# Fitting a minibinder to an XRE family transcriptional regulator

This site on an XRE family transcriptional regulator from the Terrabacteria group poses a problem of mixed chemistry. It presents positively charged arginines and lysine, aromatic rings, and a loop rich in aspartate. A binder has to cover the nonpolar surfaces while leaving each charged or polar group with either a partner or access to water.

Target sequence: MANAKGASSGKPLDTRHMQERLKGDRFPQDGEEFLDDDVRSFFDTLLDETGQRKSEIIRKANLPRAYGYQLMDGRRRGKRDYYLLIALAMSLDLTMTQRMLSVTQCGALHPLIKRDAAVIFAINHRYDTFKAFELMCSLGLPPLDDGADNG

Starting minibinder, 65 residues: GLPDFEAMSAAELAEYIKDLPYELKKHILYQTADRFGWPDSDDEPDDPNVPQTADDILAAVLAAA

Modelled complex:
């Protein structure tokens, strides 16, 4: 379990290298070159590596308690914005945030889309969820926490 | 920008948030939830005696006020 495929290996994932290998005649074998697409394994590995508690992350993400566990355990699929709130609460960098979005089958953050750029800015500056909310409101953008509790 | 919520009593917190827009009220309630029954541990995540939502946290703030 500690070696939860890709997310926990400590090995850098190199998208450019993989793109080059996929031009070859043989499909690369599974294992250390592919992301683990299991949502629970992804988050549990990160929590173990950082020493963070899932209960505290859900609180900091401003998510209803049961719903937050369901999202991070992979028992329920949530909106992209809720995973971005979790990313801010966990203080993930941009690389890990984009991996999270891939694992949860959400759209990547695109820096030329203004709303996404605001989120990237918040991530790069290690904003918590409230400071990201303030930033997005100040820019006239719909914030990540758009008023619906799904709990 | 925010006041030091750690320094506010539950009554002061309740008064501060009562007329705020829901989005801001929700942020403040979750940020202070550790004072109002949100556990430090992941034990019993579906325990009905533990606040689950912003509304539950608000009820706990009002009860402590």
């Amino acid at each position: 379990m500690a070696n939860a495929k890709g997310a926990s290996s400590g090995k850098p994932l190199d998208t450019r290298h993989m793109q080059e290998r996929l031009k070859g005649d043989r499909f690369p074998q599974d294992g250390e070159e592919f992301l683990d697409d299991d949502v629970r394994s992804f988050f549990d590995t990160l929590l173990d590596e950082t020493g963070q508690r899932k209960s505290e992350i859900i609180r900091k993400a401003n998510l209803p308690r049961a719903y937050g566990y369901q999202l991070m355990d992979g028992r329920r699929r949530g909106k992209r914005d809720y995973y971005l709130l979790i990313a801010l609460a966990m203080s993930l960098d941009l690389t890990m945030t984009q991996r999270m979005l891939s694992v949860t089958q959400c759209g990547a953050l695109h820096p030329l889309i203004k709303r996404d750029a605001a989120v990237i800015f918040a991530i790069n500056h290690r904003y918590d969820t409230f400071k990201a909310f303030e930033l997005m409101c100040s820019l006239g953008l719909p914030p990540l926490d758009d008023g619906a509790d799904n709990g | 920008g925010l006041p030091d919520f750690e320094a506010m009593s539950a009554a002061e917190l309740a008064e501060y948030i009562k007329d705020l827009p829901y989005e801001l009220k929700k942020h403040i309630l979750y940020q202070t939830a550790d004072r109002f029954g949100w556990p430090d541990s992941d034990d019993e995540p579906d325990d009905p005696n533990v606040p689950q939502t912003a509304d539950d946290i608000l009820a706990a703030v009002l009860a402590a006020a």

The binder meets the site mainly through its second helix and the loop that follows. Each mutant is made from, and compared with, the working design, meaning the best design so far. All structures and changes in binding here are computed, not measured.

## 1. A33→D

Q: Would A33→D disrupt binding to the target?

A: Yes, predicted binding is severely disrupted. In the binder's second helix, A33 rests against target R59. Aspartate might seem a natural partner for arginine, but the mutant has no reliable modelled complex. The spot may be too tight for a larger, charged group.

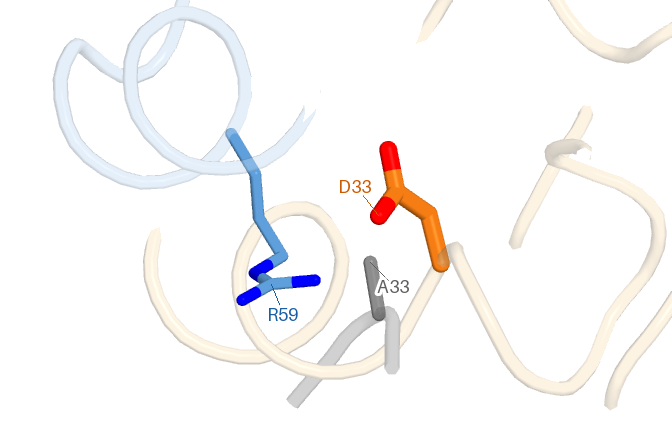
Binder A33→D beside target R59, with the old side chain gray, the new one orange and the target blue. Throughout, dashed lines are the polar contacts of just the one model drawn; the text follows the consensus of the predictions, so the two can differ.

## 2. H27→R

Q: Consider H27→R. Does it raise, lower or preserve binding?

A: It preserves predicted binding, and the working design stays unchanged. Helical H27 hydrogen-bonds to target N62 and lies against target F130 and F133. Arginine gives up N62 but still covers both rings. New hydrogen bonds from binder Y30 and S41 may help offset the loss.

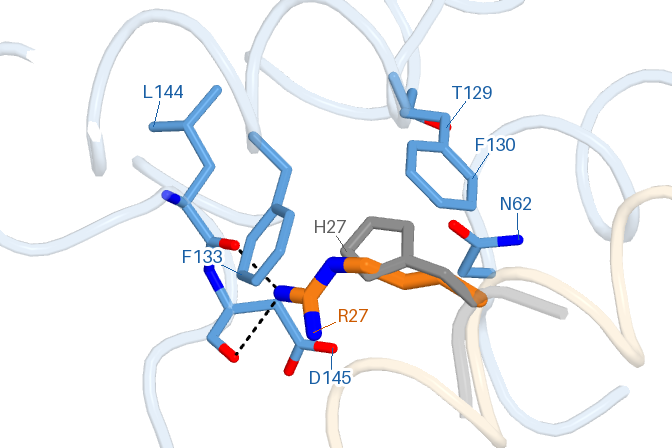
Binder H27→R among target N62, F130, F133 and D145.

## 3. P39→E

Q: Would the P39→E mutant be preferred over the working design?

A: No, neither is predicted to bind better, so proline stays. In the binder's loop, P39 touches target R65 and hydrogen-bonds through its backbone to target S55. Glutamate bonds to both through its backbone, without forming a salt bridge, which may be why its charge brings no gain.

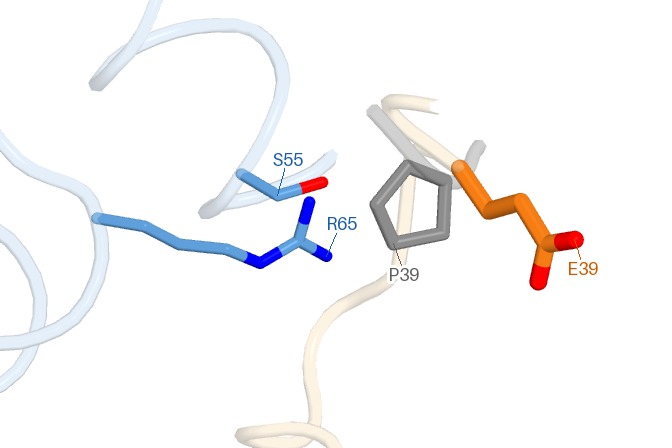
Binder P39→E with target S55 and R65.

## 4. Y30→I

Q: Would the Y30→I mutant bind better or worse than the working design?

A: Far worse, by prediction. Y30 extends from the binder's helix onto target N62 and L63, and with isoleucine no convincing bound arrangement emerges. A shorter, branched side chain probably cannot replace the reach and flat face of the ring.

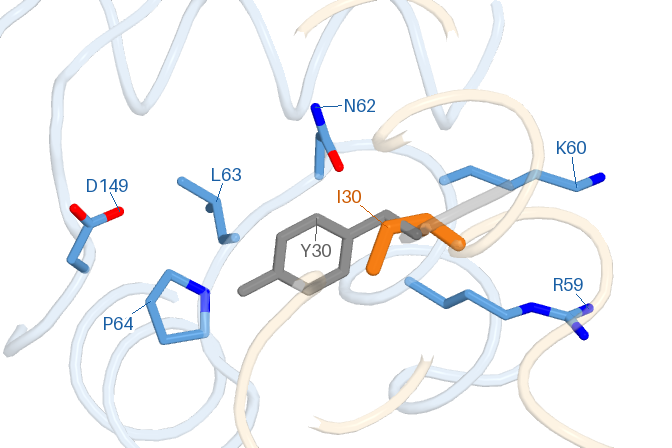
Binder Y30→I near target R59, N62, L63 and P64.

## 5. H27→M and W38→Y

Q: How does predicted affinity change with H27→M and W38→Y?

A: Predicted affinity holds steady, and neither mutation is kept. Methionine loses the hydrogen bond to target N62 but touches target N62, F130, F133 and D145. In the binder's loop, tyrosine retains tryptophan's contacts with target R59 and R65, while losing target I58 and the hydrogen bonds to target S55. Together, the replacements seem to preserve enough packing.

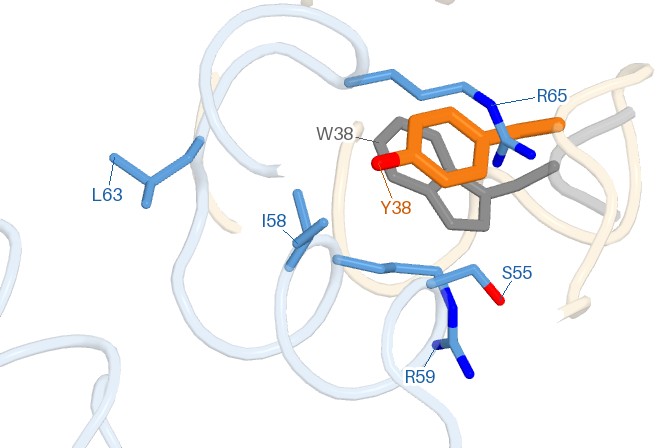
Binder W38→Y with target S55, I58, R59 and R65.

## 6. E23→D and D34→A

Q: Would E23→D together with D34→A disrupt binding?

A: No, predicted binding improves greatly, and this becomes the working design. Both positions lie in the second helix. E23 touches target F133, D146 and G147, whereas the shorter aspartate keeps only F133. D34 lies against target R59, which alanine scarcely reaches.

Binder Y30 now settles against target R59 and hydrogen-bonds to the backbone of target L63. Trimming position 34 may let the helix seat better, and shortening position 23 may ease repulsion from the target's acidic loop. Neither mutation can be credited separately.

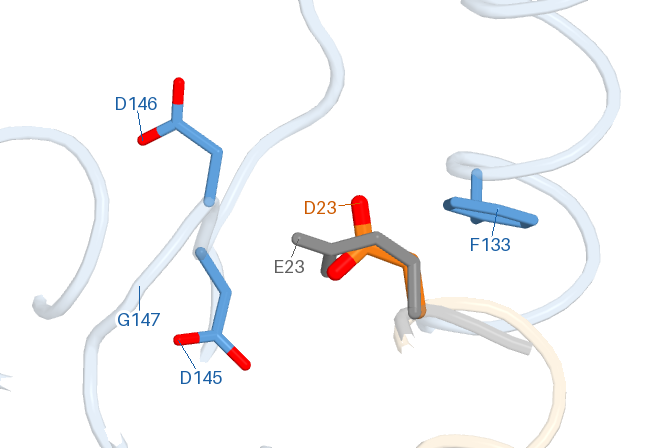
Binder E23→D beside target F133, D145, D146 and G147.

## 7. H27→R and S41→D

Q: Consider H27→R with S41→D. Does the pair raise, lower or preserve binding?

A: It lowers predicted binding. Arginine trades the hydrogen bond to target N62 for a salt bridge with target D145. In the loop, aspartate loses the bond from the S41 backbone to target R65, and binder D42 lets go of target Y69. Since H27→R is neutral in the starting design, suspicion falls on S41→D, though it is not tested alone.

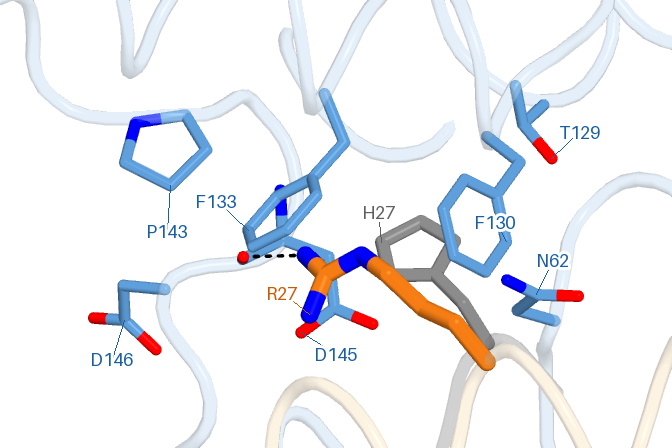
Binder H27→R with target N62, F130, F133 and D145.

## 8. A33→E

Q: Would the A33→E mutant be preferred for engaging the target?

A: No, the working design is predicted to bind far better. Alanine fits against target R59, while the glutamate mutant cannot be placed reliably on the target. A longer acid fares like aspartate, suggesting that opposite charge cannot make up for a poor fit.

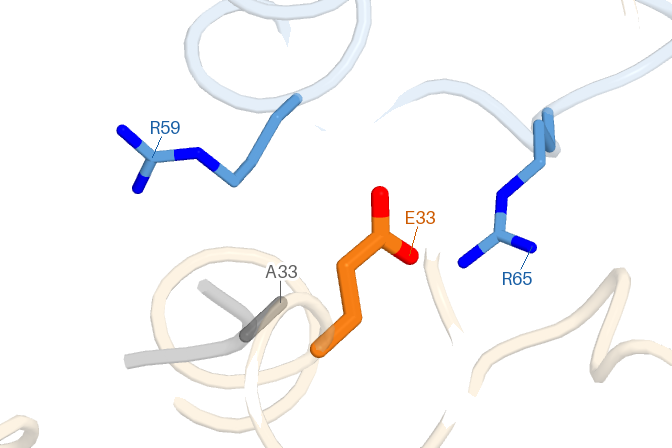
Binder A33→E near target R59 and R65.

## 9. W38→A

Q: Would the W38→A mutant bind better or worse than the working design?

A: It is expected to bind much worse. W38 lies against target I58, R59 and R65 and hydrogen-bonds to target S55. With alanine, the complex has no dependable model. A methyl group cannot span that surface, so the mutation probably removes an anchor for the loop.

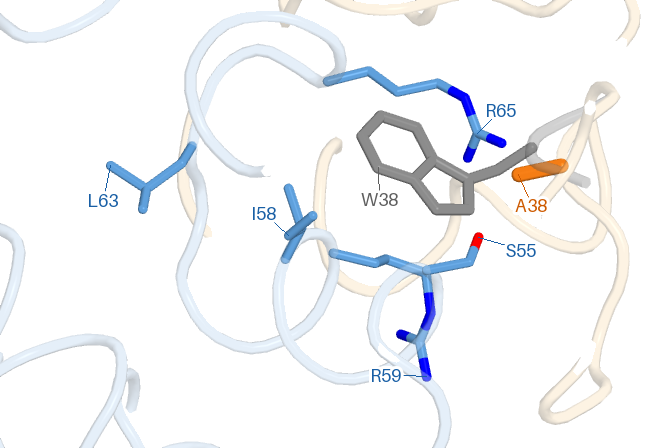
Binder W38→A, laid onto the working design's pose, with target S55, I58, R59 and R65.

## 10. H27→F

Q: What happens to predicted affinity with H27→F?

A: Predicted affinity falls sharply. Phenylalanine still touches target T129, F130 and F133 but cannot hydrogen-bond to target N62, and contacts shift around binder residues 40 to 42. Arginine and methionine also lose that bond in mutants 2 and 5 without a net penalty, so its loss is an incomplete explanation. A rigid ring larger than histidine's may be harder to accommodate than a flexible chain.

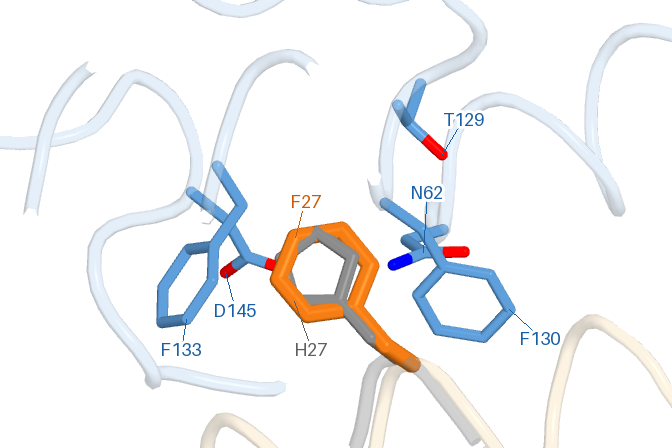
Binder H27→F among target N62, T129, F130 and F133.

## 11. Y22→S

Q: Would Y22→S disrupt binding to the target?

A: Yes, predicted binding weakens. Y22, in the second helix, only grazes target D149 and N150, and serine makes no lasting contact. Elsewhere, binder Y30 loses its packing against target R59, as does binder D42 against target K54. The effect may be indirect, through the stability or seating of the helix.

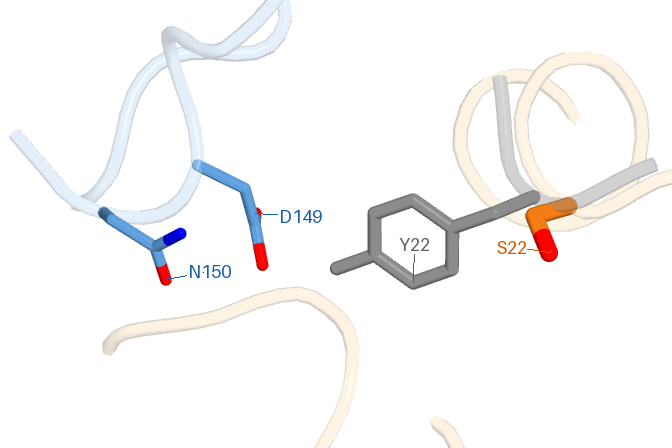
Binder Y22→S near target D149 and N150.

## 12. A33→W

Q: Consider A33→W. Does it raise, lower or preserve binding?

A: It greatly lowers predicted binding. Tryptophan can stack on arginine, yet putting it where alanine meets target R59 leaves no credible complex. Two acids and an aromatic now share this result, making limited space the simplest inference.

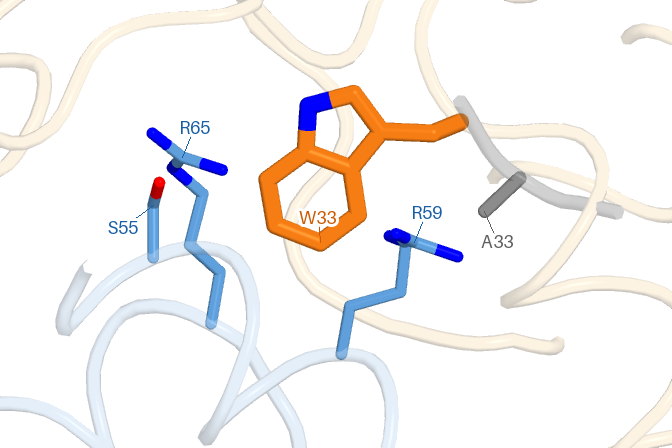
Binder A33→W with target S55, R59 and R65.

## 13. P39→W and P51→D

Q: Would a mutant carrying P39→W and P51→D be preferred over the working design?

A: No, the prediction strongly favors the working design. P39 contacts target S55 and R65, while P51 only brushes that arginine. The mutant's placement is too uncertain to assign new contacts. Removing two prolines may loosen the loop, or tryptophan may crowd it, but the pair leaves the cause unresolved.

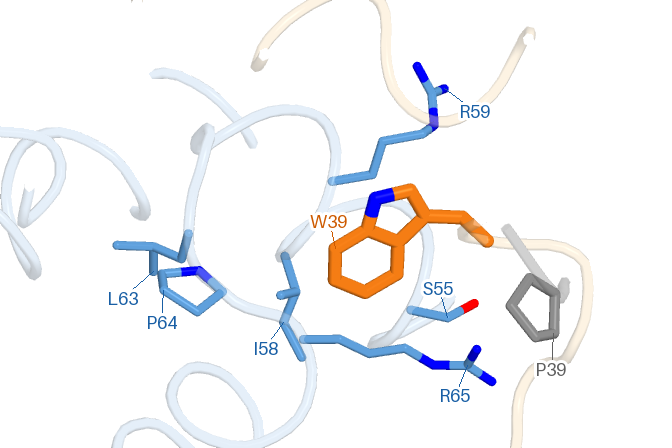
Binder P39→W near target S55, I58, R59 and R65.

## 14. Y30→V

Q: Would the Y30→V mutant bind better or worse than the working design?

A: Its computed binding is far worse. Y30 now lies against target R59, N62 and L63, and its hydroxyl bonds to the L63 backbone. Valine has neither the ring nor the hydroxyl, and yields no trustworthy bound structure. Like isoleucine, it branches close to the backbone, which may also destabilize the helix.

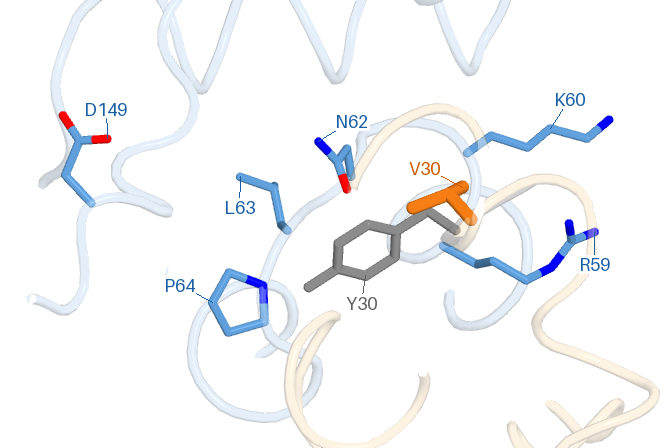
Binder Y30→V beside target R59, N62 and L63.

## 15. H27→F and A34→D

Q: How does predicted affinity respond to H27→F with A34→D?

A: Predicted affinity drops steeply. Phenylalanine again keeps the aromatic contacts without bonding to target N62. The restored aspartate touches target R59, while binder Y30 loses its bond to target L63 and binder W38 loses one to target S55. H27→F is already very costly alone, so the effect of A34→D remains unclear.

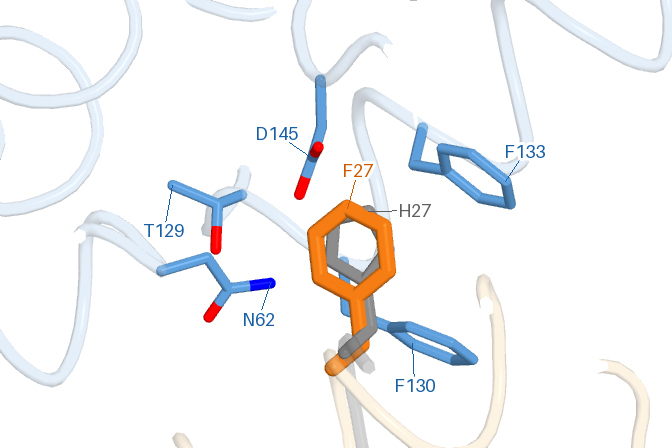
Binder H27→F with target N62, F130, F133 and D145.

## 16. W38→Y and S41→D

Q: Would W38→Y together with S41→D disrupt binding?

A: Yes, modelled binding suffers badly. W38 spans target S55, I58, R59 and R65, and the S41 backbone bonds to target R65; the mutant has no well-defined position on the target. Tyrosine is tolerated in mutant 5, so it is not excluded outright. A smaller ring and another acid may together be more than this loop can absorb.

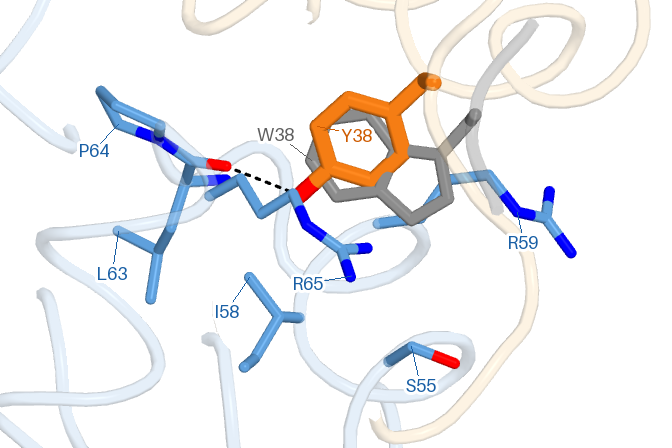
Binder W38→Y among target S55, I58, R59 and R65.

## 17. S41→N

Q: Consider S41→N. Does it raise, lower or preserve binding?

A: It raises predicted binding, and the mutation joins the working design. Position 41 keeps its backbone hydrogen bond to target R65 and adds one to target Y69. Since both come from the binder's backbone, asparagine may help by favoring a suitable loop shape without adding charge.

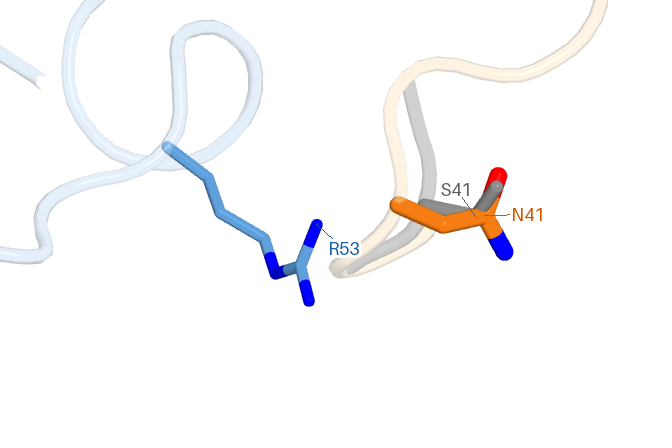
Binder S41→N with target R53.

## 18. W38→E and N41→E

Q: Would a mutant carrying W38→E and N41→E be preferred for engaging the target?

A: No, the working design is expected to bind far better. The mutations replace both the ring that covers target I58, R59 and R65 and the residue whose backbone bonds to target R65 and Y69. No reliable complex results. Although their effects cannot be separated, negative charge seems a poor substitute for packing and loop shape.

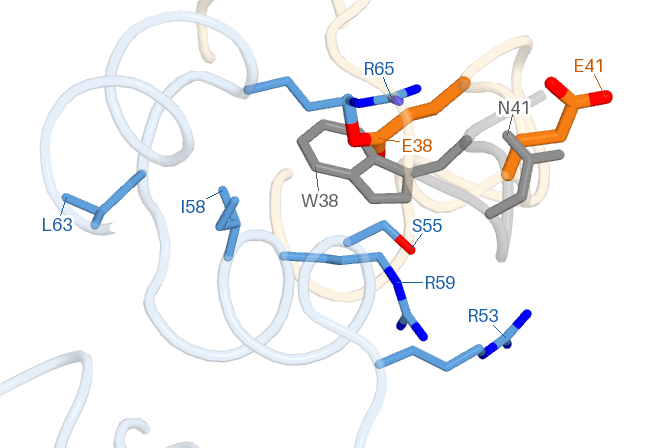
Binder W38→E and N41→E near target R53, S55, I58, R59 and R65.

## What the target wants from a binder

The best design overall is mutant 17, which carries E23→D, D34→A and S41→N. It is predicted to bind far better than the starting design, with a confidently modelled interface.

Final sequence: GLPDFEAMSAAELAEYIKDLPYDLKKHILYQTAARFGWPDNDDEPDDPNVPQTADDILAAVLAAA

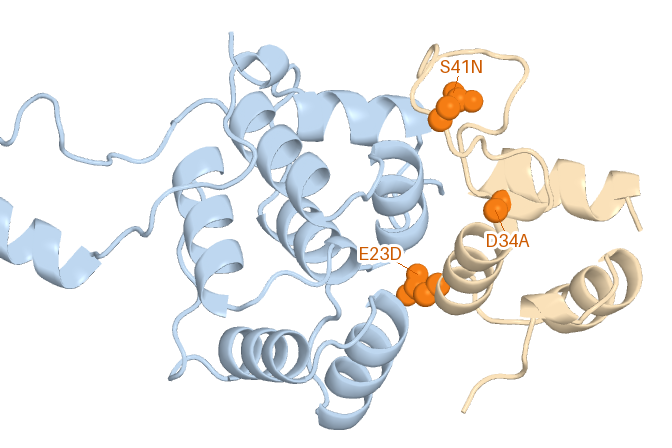
The whole final complex, with the target pale blue, the binder pale orange and side chains that differ from the start as orange spheres.

The predictions favor an interface built on two binder aromatics: tyrosine at 30 against target R59, N62 and L63, and tryptophan at 38 against target S55, I58, R59 and R65. Between them, position 33 does best as a small alanine. Histidine suits position 27, bridging target N62 and F130, although flexible arginine or methionine is tolerated in some settings. Tyrosine is preferred to serine at 22 despite its slight contact.

The predictions also favor aspartate at 23 paired with alanine at 34, and neutral asparagine at 41. In the final model, binder K26 forms a salt bridge with target D145, binder L2 and L24 cover target F130, and binder D42 and Q52 add hydrogen bonds, though no mutant tests these positions.

They disfavor enlarging position 33, putting small or branched aliphatic residues in place of the aromatic anchors, and placing phenylalanine at 27. Every mutant with an acid at 41 also fares worse, always alongside a second mutation. Despite the target's arginines, no mutant that adds negative charge improves predicted binding, which suggests that close packing and well-placed hydrogen bonds matter more here.